# Designing a minibinder for Ferredoxin-6

The target is Ferredoxin-6: MAKITYIEHGGAEHVVEVANGLTVMEGARDNNIPGIEADCGGACACSTCHVYVDSAWVEKLPAMDGMEEDMLDFAFEPKPGQSRLTCQLRVSDALDGLVVRMPERQI

The starting binder: GLKKIFESFREALNKLGGKPSPYYREMFKNKKFVEKIIDRLMELYEGSEELKEIFEYIMKNFKKMSDEELSAAFRFLKELKRKARQ

All structures and binding outcomes here are computed, and none has been measured.

## The loop around target S47

The first step is F33Y. The binder's F33, on helix 3, lies against target A45, C46, S47, T48 and I107. Predicted affinity is essentially unchanged, so the starting design remains the parent. The tyrosine hydrogen-bonds to target S47, including its backbone, and reaches D39. Meanwhile, binder K32 loses its salt bridge to D39, which may cancel the benefit.

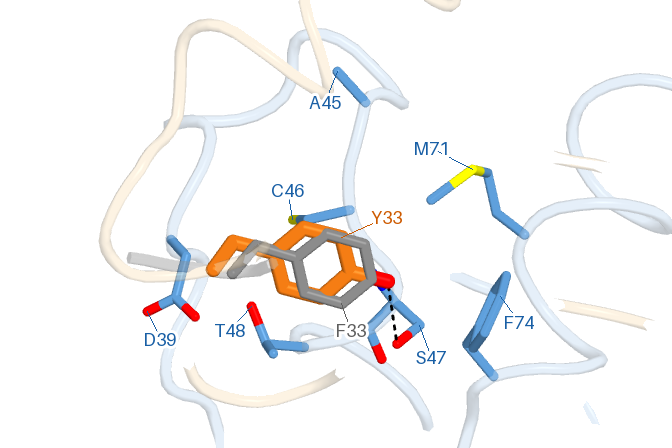
F33Y near target D39, C46 and S47, with the old side chain gray, the new one orange and target residues blue. Here and below, any dashes link polar atoms that lie close in one sampled model; the text counts only contacts that most of the models share.

## Helix 5 and the target's D70 to F74 stretch

Next comes L77K, replacing a binder leucine that rests on target F74. The modelled interaction gets weaker. No reliable bound arrangement emerges, so the new contacts are unknown, but a charged lysine is plausibly a poor neighbor for that greasy ring.

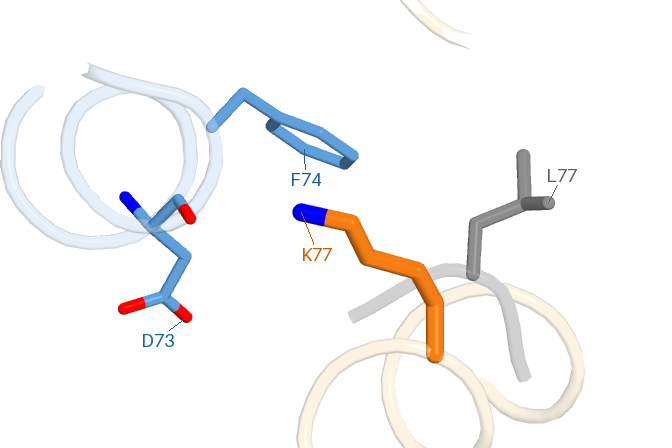
L77K beside target D73 and F74.

One helical turn along, binder K81 touches target F74 and hydrogen-bonds to the backbone of A75. With K81F, predicted affinity is higher, and this becomes the parent. The phenylalanine gives up the hydrogen bond but contacts target F74 and I107. Covering those nonpolar side chains is probably worth more than the lost bond.

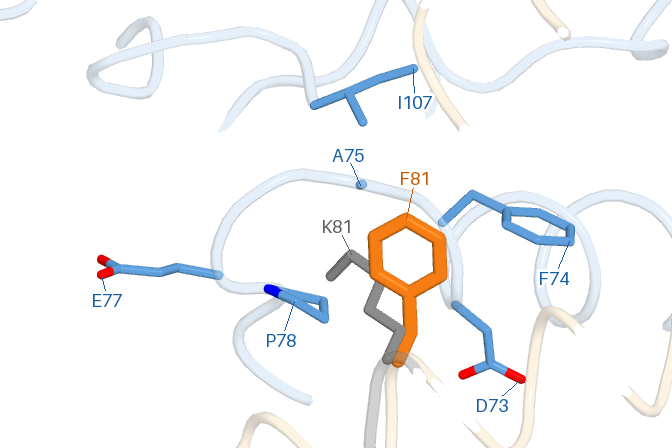
K81F with target F74, A75 and I107.

K78H changes a binder lysine that forms salt bridges with target D70 and D73 and leans on F74. The result is a predicted loss. Histidine hydrogen-bonds to D73 but no longer reaches D70 or F74. Shorter and mostly uncharged, it seems unable to serve both aspartates as lysine does.

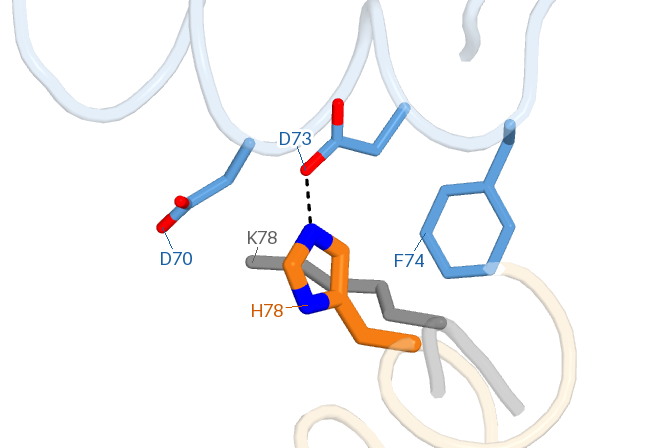
K78H with target D70, D73 and F74.

## The target's S47 loop and neighboring M71

In the parent, binder F33 contacts target C46, S47, T48 and I107. F33L is predicted to bind more weakly. Of those partners, leucine keeps only C46, suggesting that a broad ring is needed to span this surface.

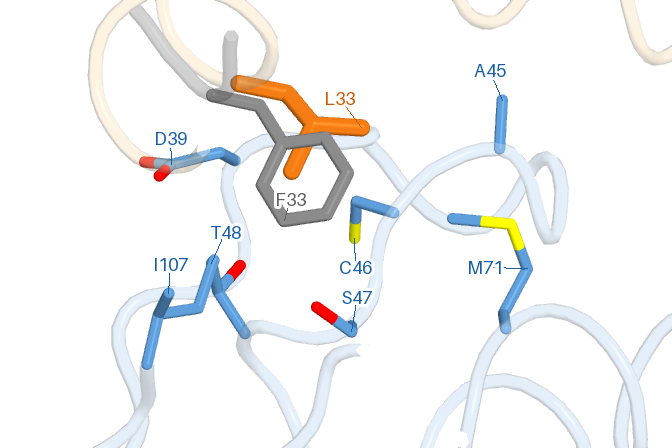
F33L with target C46, S47, T48 and I107.

The following step applies F33Y to the same phenylalanine, now with K81F in place. This time there is a predicted gain, and the change is carried forward. Tyrosine keeps the old partners, adds target D39 and M71, and again hydrogen-bonds to S47. Its hydroxyl likely supplies a polar anchor without sacrificing the ring. Binder K32 does not lose a salt bridge here, which may explain the difference from the first step. A change can be worth retesting on a new parent.

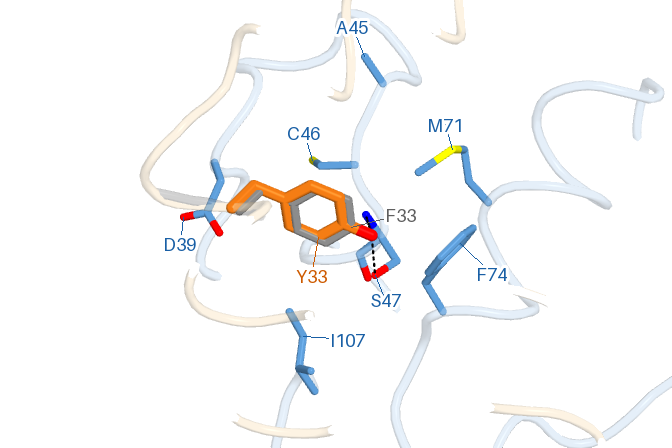
F33Y with target D39, S47, M71 and I107.

M27L alters a methionine on binder helix 2 that touches target A45, M71 and F74. Predicted affinity is much lower. Leucine retains A45 and M71 but misses F74, and binder Y33 loses touch with target D39. Although both side chains are hydrophobic, the branched leucine probably cannot follow the path of the longer, flexible methionine.

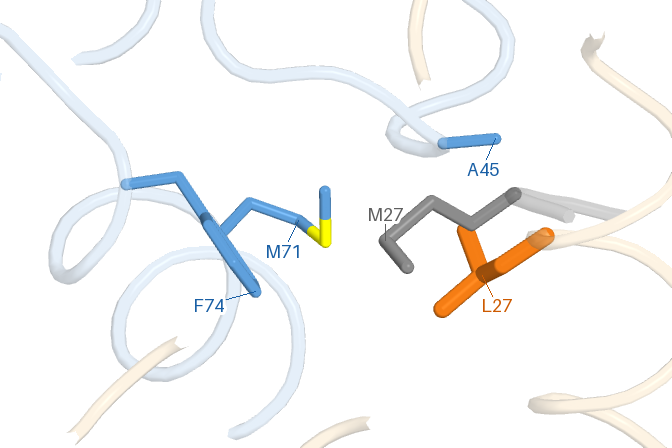
M27L among target A45, M71 and F74.

## Helix 1

K15R swaps a binder lysine that has no stable contact with the target. It is predicted to be tolerated, with no clear gain, and the parent stays. Arginine finds no steady partner either, as might be expected of a like-charge swap away from the interface.

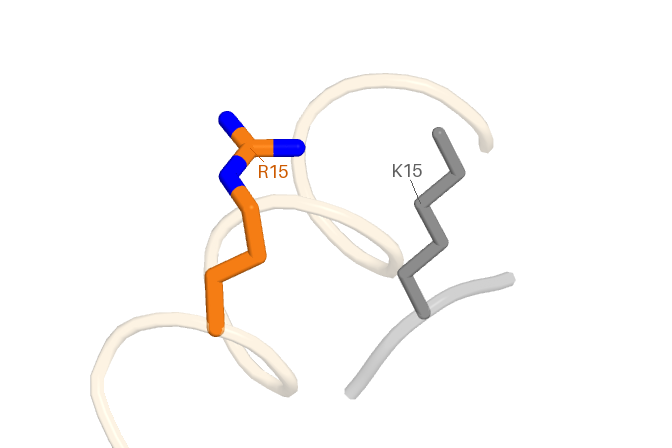
K15R, with the old binder overlaid on the new pose and no target residue near enough to draw.

## Helix 3 at the target's S47 loop

Y33M replaces the binder tyrosine that hydrogen-bonds to target S47 and touches D39, C46, T48, M71 and I107. The modelled interaction gets much weaker. Methionine holds only C46 and M71, and the hydrogen bonds vanish. Together with the leucine result, this suggests that hydrophobicity without a ring is not enough here.

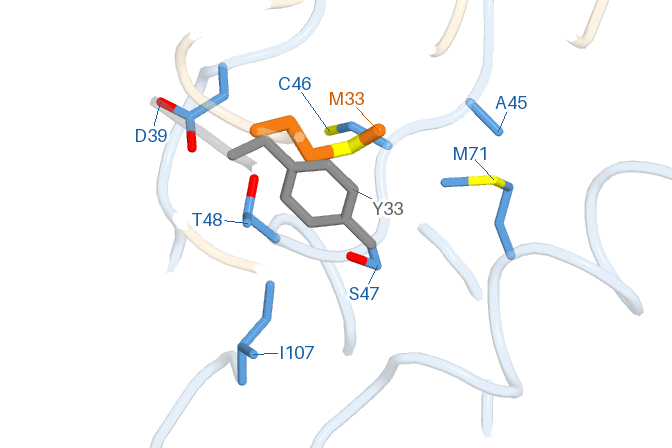
Y33M with target C46, S47, T48 and M71.

## Helix 5 along target F74 to P78

In the current parent, binder F81 sits against target F74. F81L leaves predicted affinity about level and is not kept. Leucine also touches F74, so a nonpolar side chain may suffice without being aromatic. Other contacts shift both ways: binder S21 gains a hydrogen bond to target D70, while binder K78 loses its salt bridge to D73.

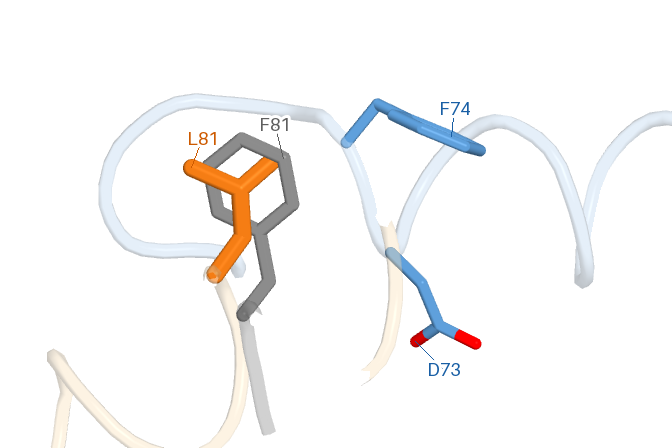
F81L beside target D73 and F74.

Near the binder's C-terminus, R85 hydrogen-bonds to the backbone of target D73 and A75 and lies against P78. The change R85F is predicted to be damaging. Phenylalanine makes no lasting contact with the target, presumably because it has no hydrogen bond donor to offer those backbone carbonyls.

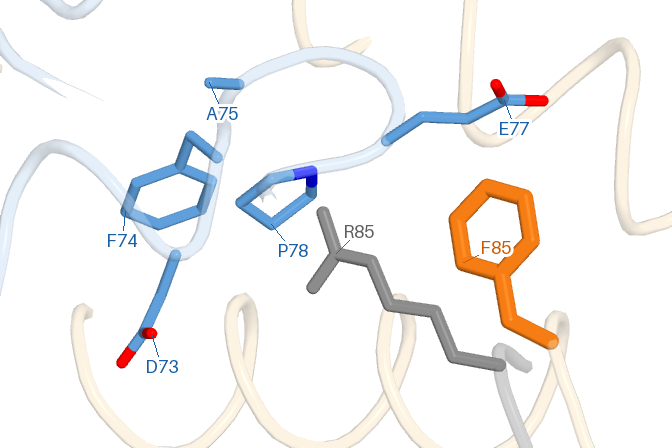
R85F with target D73, A75 and P78.

## Helix 2 beside target D70

Y24H changes a binder tyrosine that only grazes target D70 in this parent. The variant is predicted to bind more tightly and becomes the new parent. Histidine is just as marginal a contact for D70, so its own interactions do not explain the gain. Far from the change, binder R85 acquires a salt bridge with target D73, which might reflect a small shift in how the binder sits.

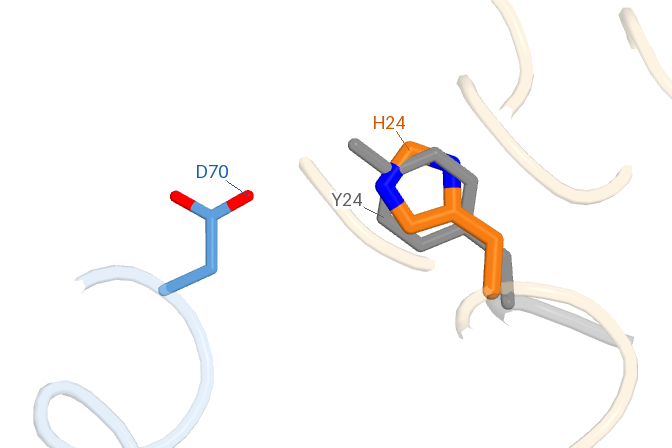
Y24H next to target D70.

## Around target F74

F81H puts a polar ring in place of the binder phenylalanine that contacts target F74. Predicted affinity is lower. Histidine still meets F74 and adds a hydrogen bond to the backbone of D73, but binder R82 loses its salt bridge to that aspartate. Phenylalanine and leucine appear to suit this position better than lysine or histidine, pointing to a preference for nonpolar side chains.

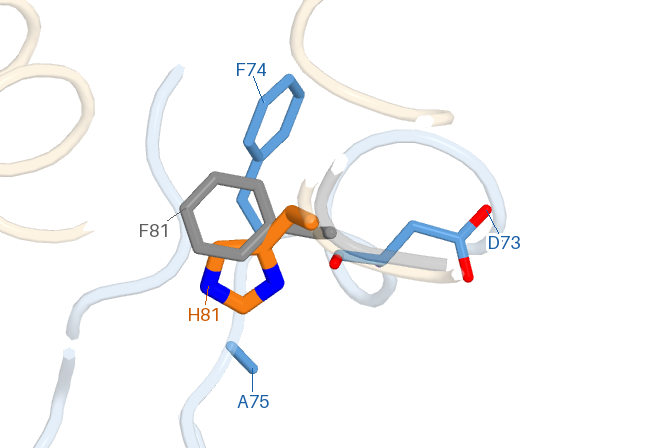
F81H with target D73, F74 and A75.

M27L comes up again on the parent carrying Y24H, where binder M27 still touches target A45, M71 and F74. Once more the predicted loss is large. Leucine now keeps only M71. Target F74 drops out of reach on both parents, strengthening the inference that methionine's length and shape matter.

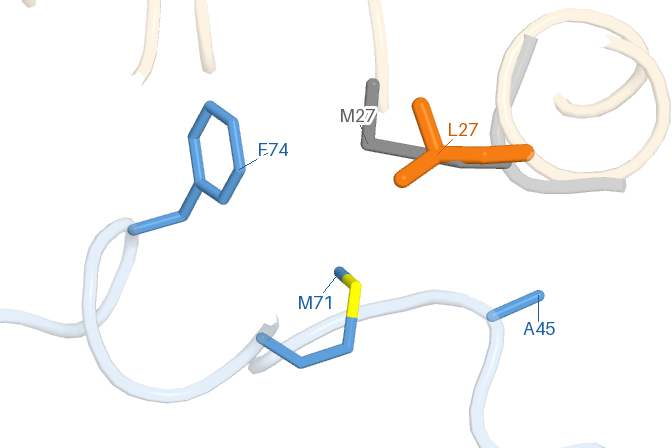
M27L with target A45, M71 and F74.

Binder I37, within helix 3, also rests on target F74. I37P is predicted to be highly damaging. Proline still touches F74 and even adds I107, but binder N30 and Y33 lose their hydrogen bonds to the backbone of target D39 and S47, respectively. Proline cannot donate a helical backbone hydrogen bond, so it probably distorts the helix that positions these residues.

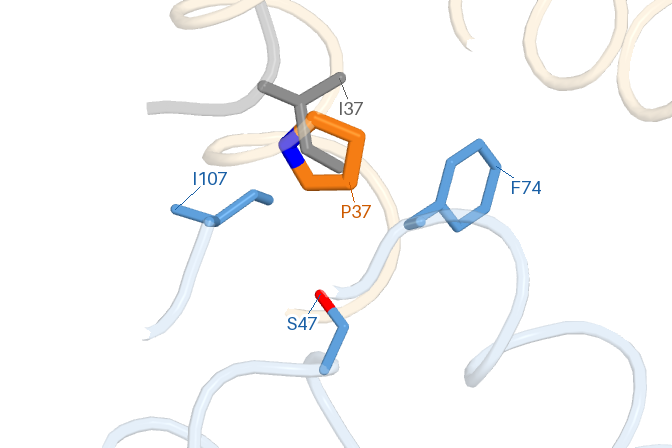
I37P with target S47, F74 and I107.

## The binder's C-terminus and target D73

R85M replaces the binder arginine that now holds target D73 through both a salt bridge and a backbone hydrogen bond, while touching P78. The modelled interaction becomes far weaker. Methionine finds no steady partner, and binder R82 lets go of D73 too. As with phenylalanine, the likely problem is the missing charge and hydrogen bond donors, which length alone cannot replace.

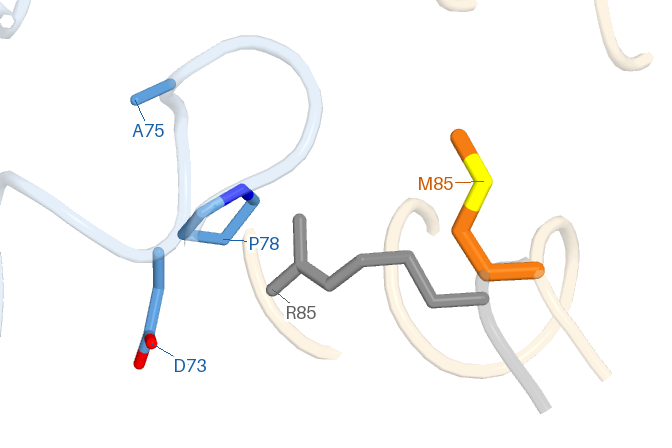
R85M with target D73, A75 and P78.

## What Ferredoxin-6 wants from a binder

The best design carries Y24H+F33Y+K81F. Its predicted affinity is much higher than that of the starting binder, and its interface is modelled with confidence.

Its sequence: GLKKIFESFREALNKLGGKPSPYHREMFKNKKYVEKIIDRLMELYEGSEELKEIFEYIMKNFKKMSDEELSAAFRFLKELFRKARQ

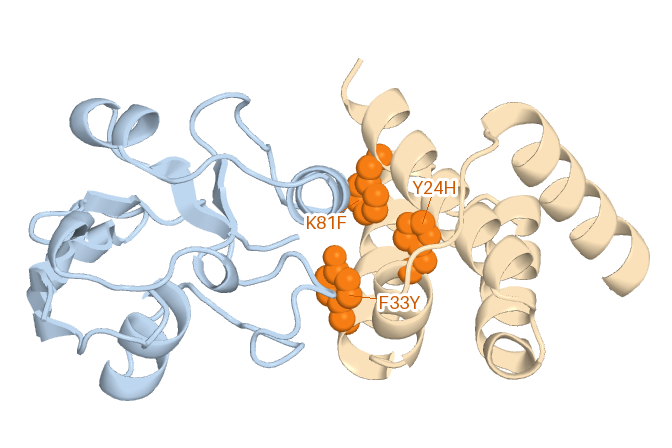
The final complex, with the target pale blue, the binder pale orange and side chains that differ from the start as orange spheres.

The predictions favor a nonpolar cluster around target M71 and F74. The binder builds it from M27, I37, L77, its own untested F74, and phenylalanine at 81, where leucine does about as well. Position 33 calls for an aromatic ring across the target's C46 to T48 loop, preferably tyrosine, which can also hydrogen-bond to S47.

Around that cluster, the predictions favor long, positive side chains facing the target's acids: binder K78 for D70, and R85 for D73 and its backbone. Binder R82 also pairs with D73, and binder K32 and K36 with target D39, though these were never changed. Histidine is preferred to tyrosine at binder position 24, for unclear reasons.

The changes to avoid, on these predictions, are leucine at binder position 27, non-aromatic side chains at 33, proline at 37, lysine at 77, histidine at 78, polar side chains at 81 and hydrophobic replacements for R85.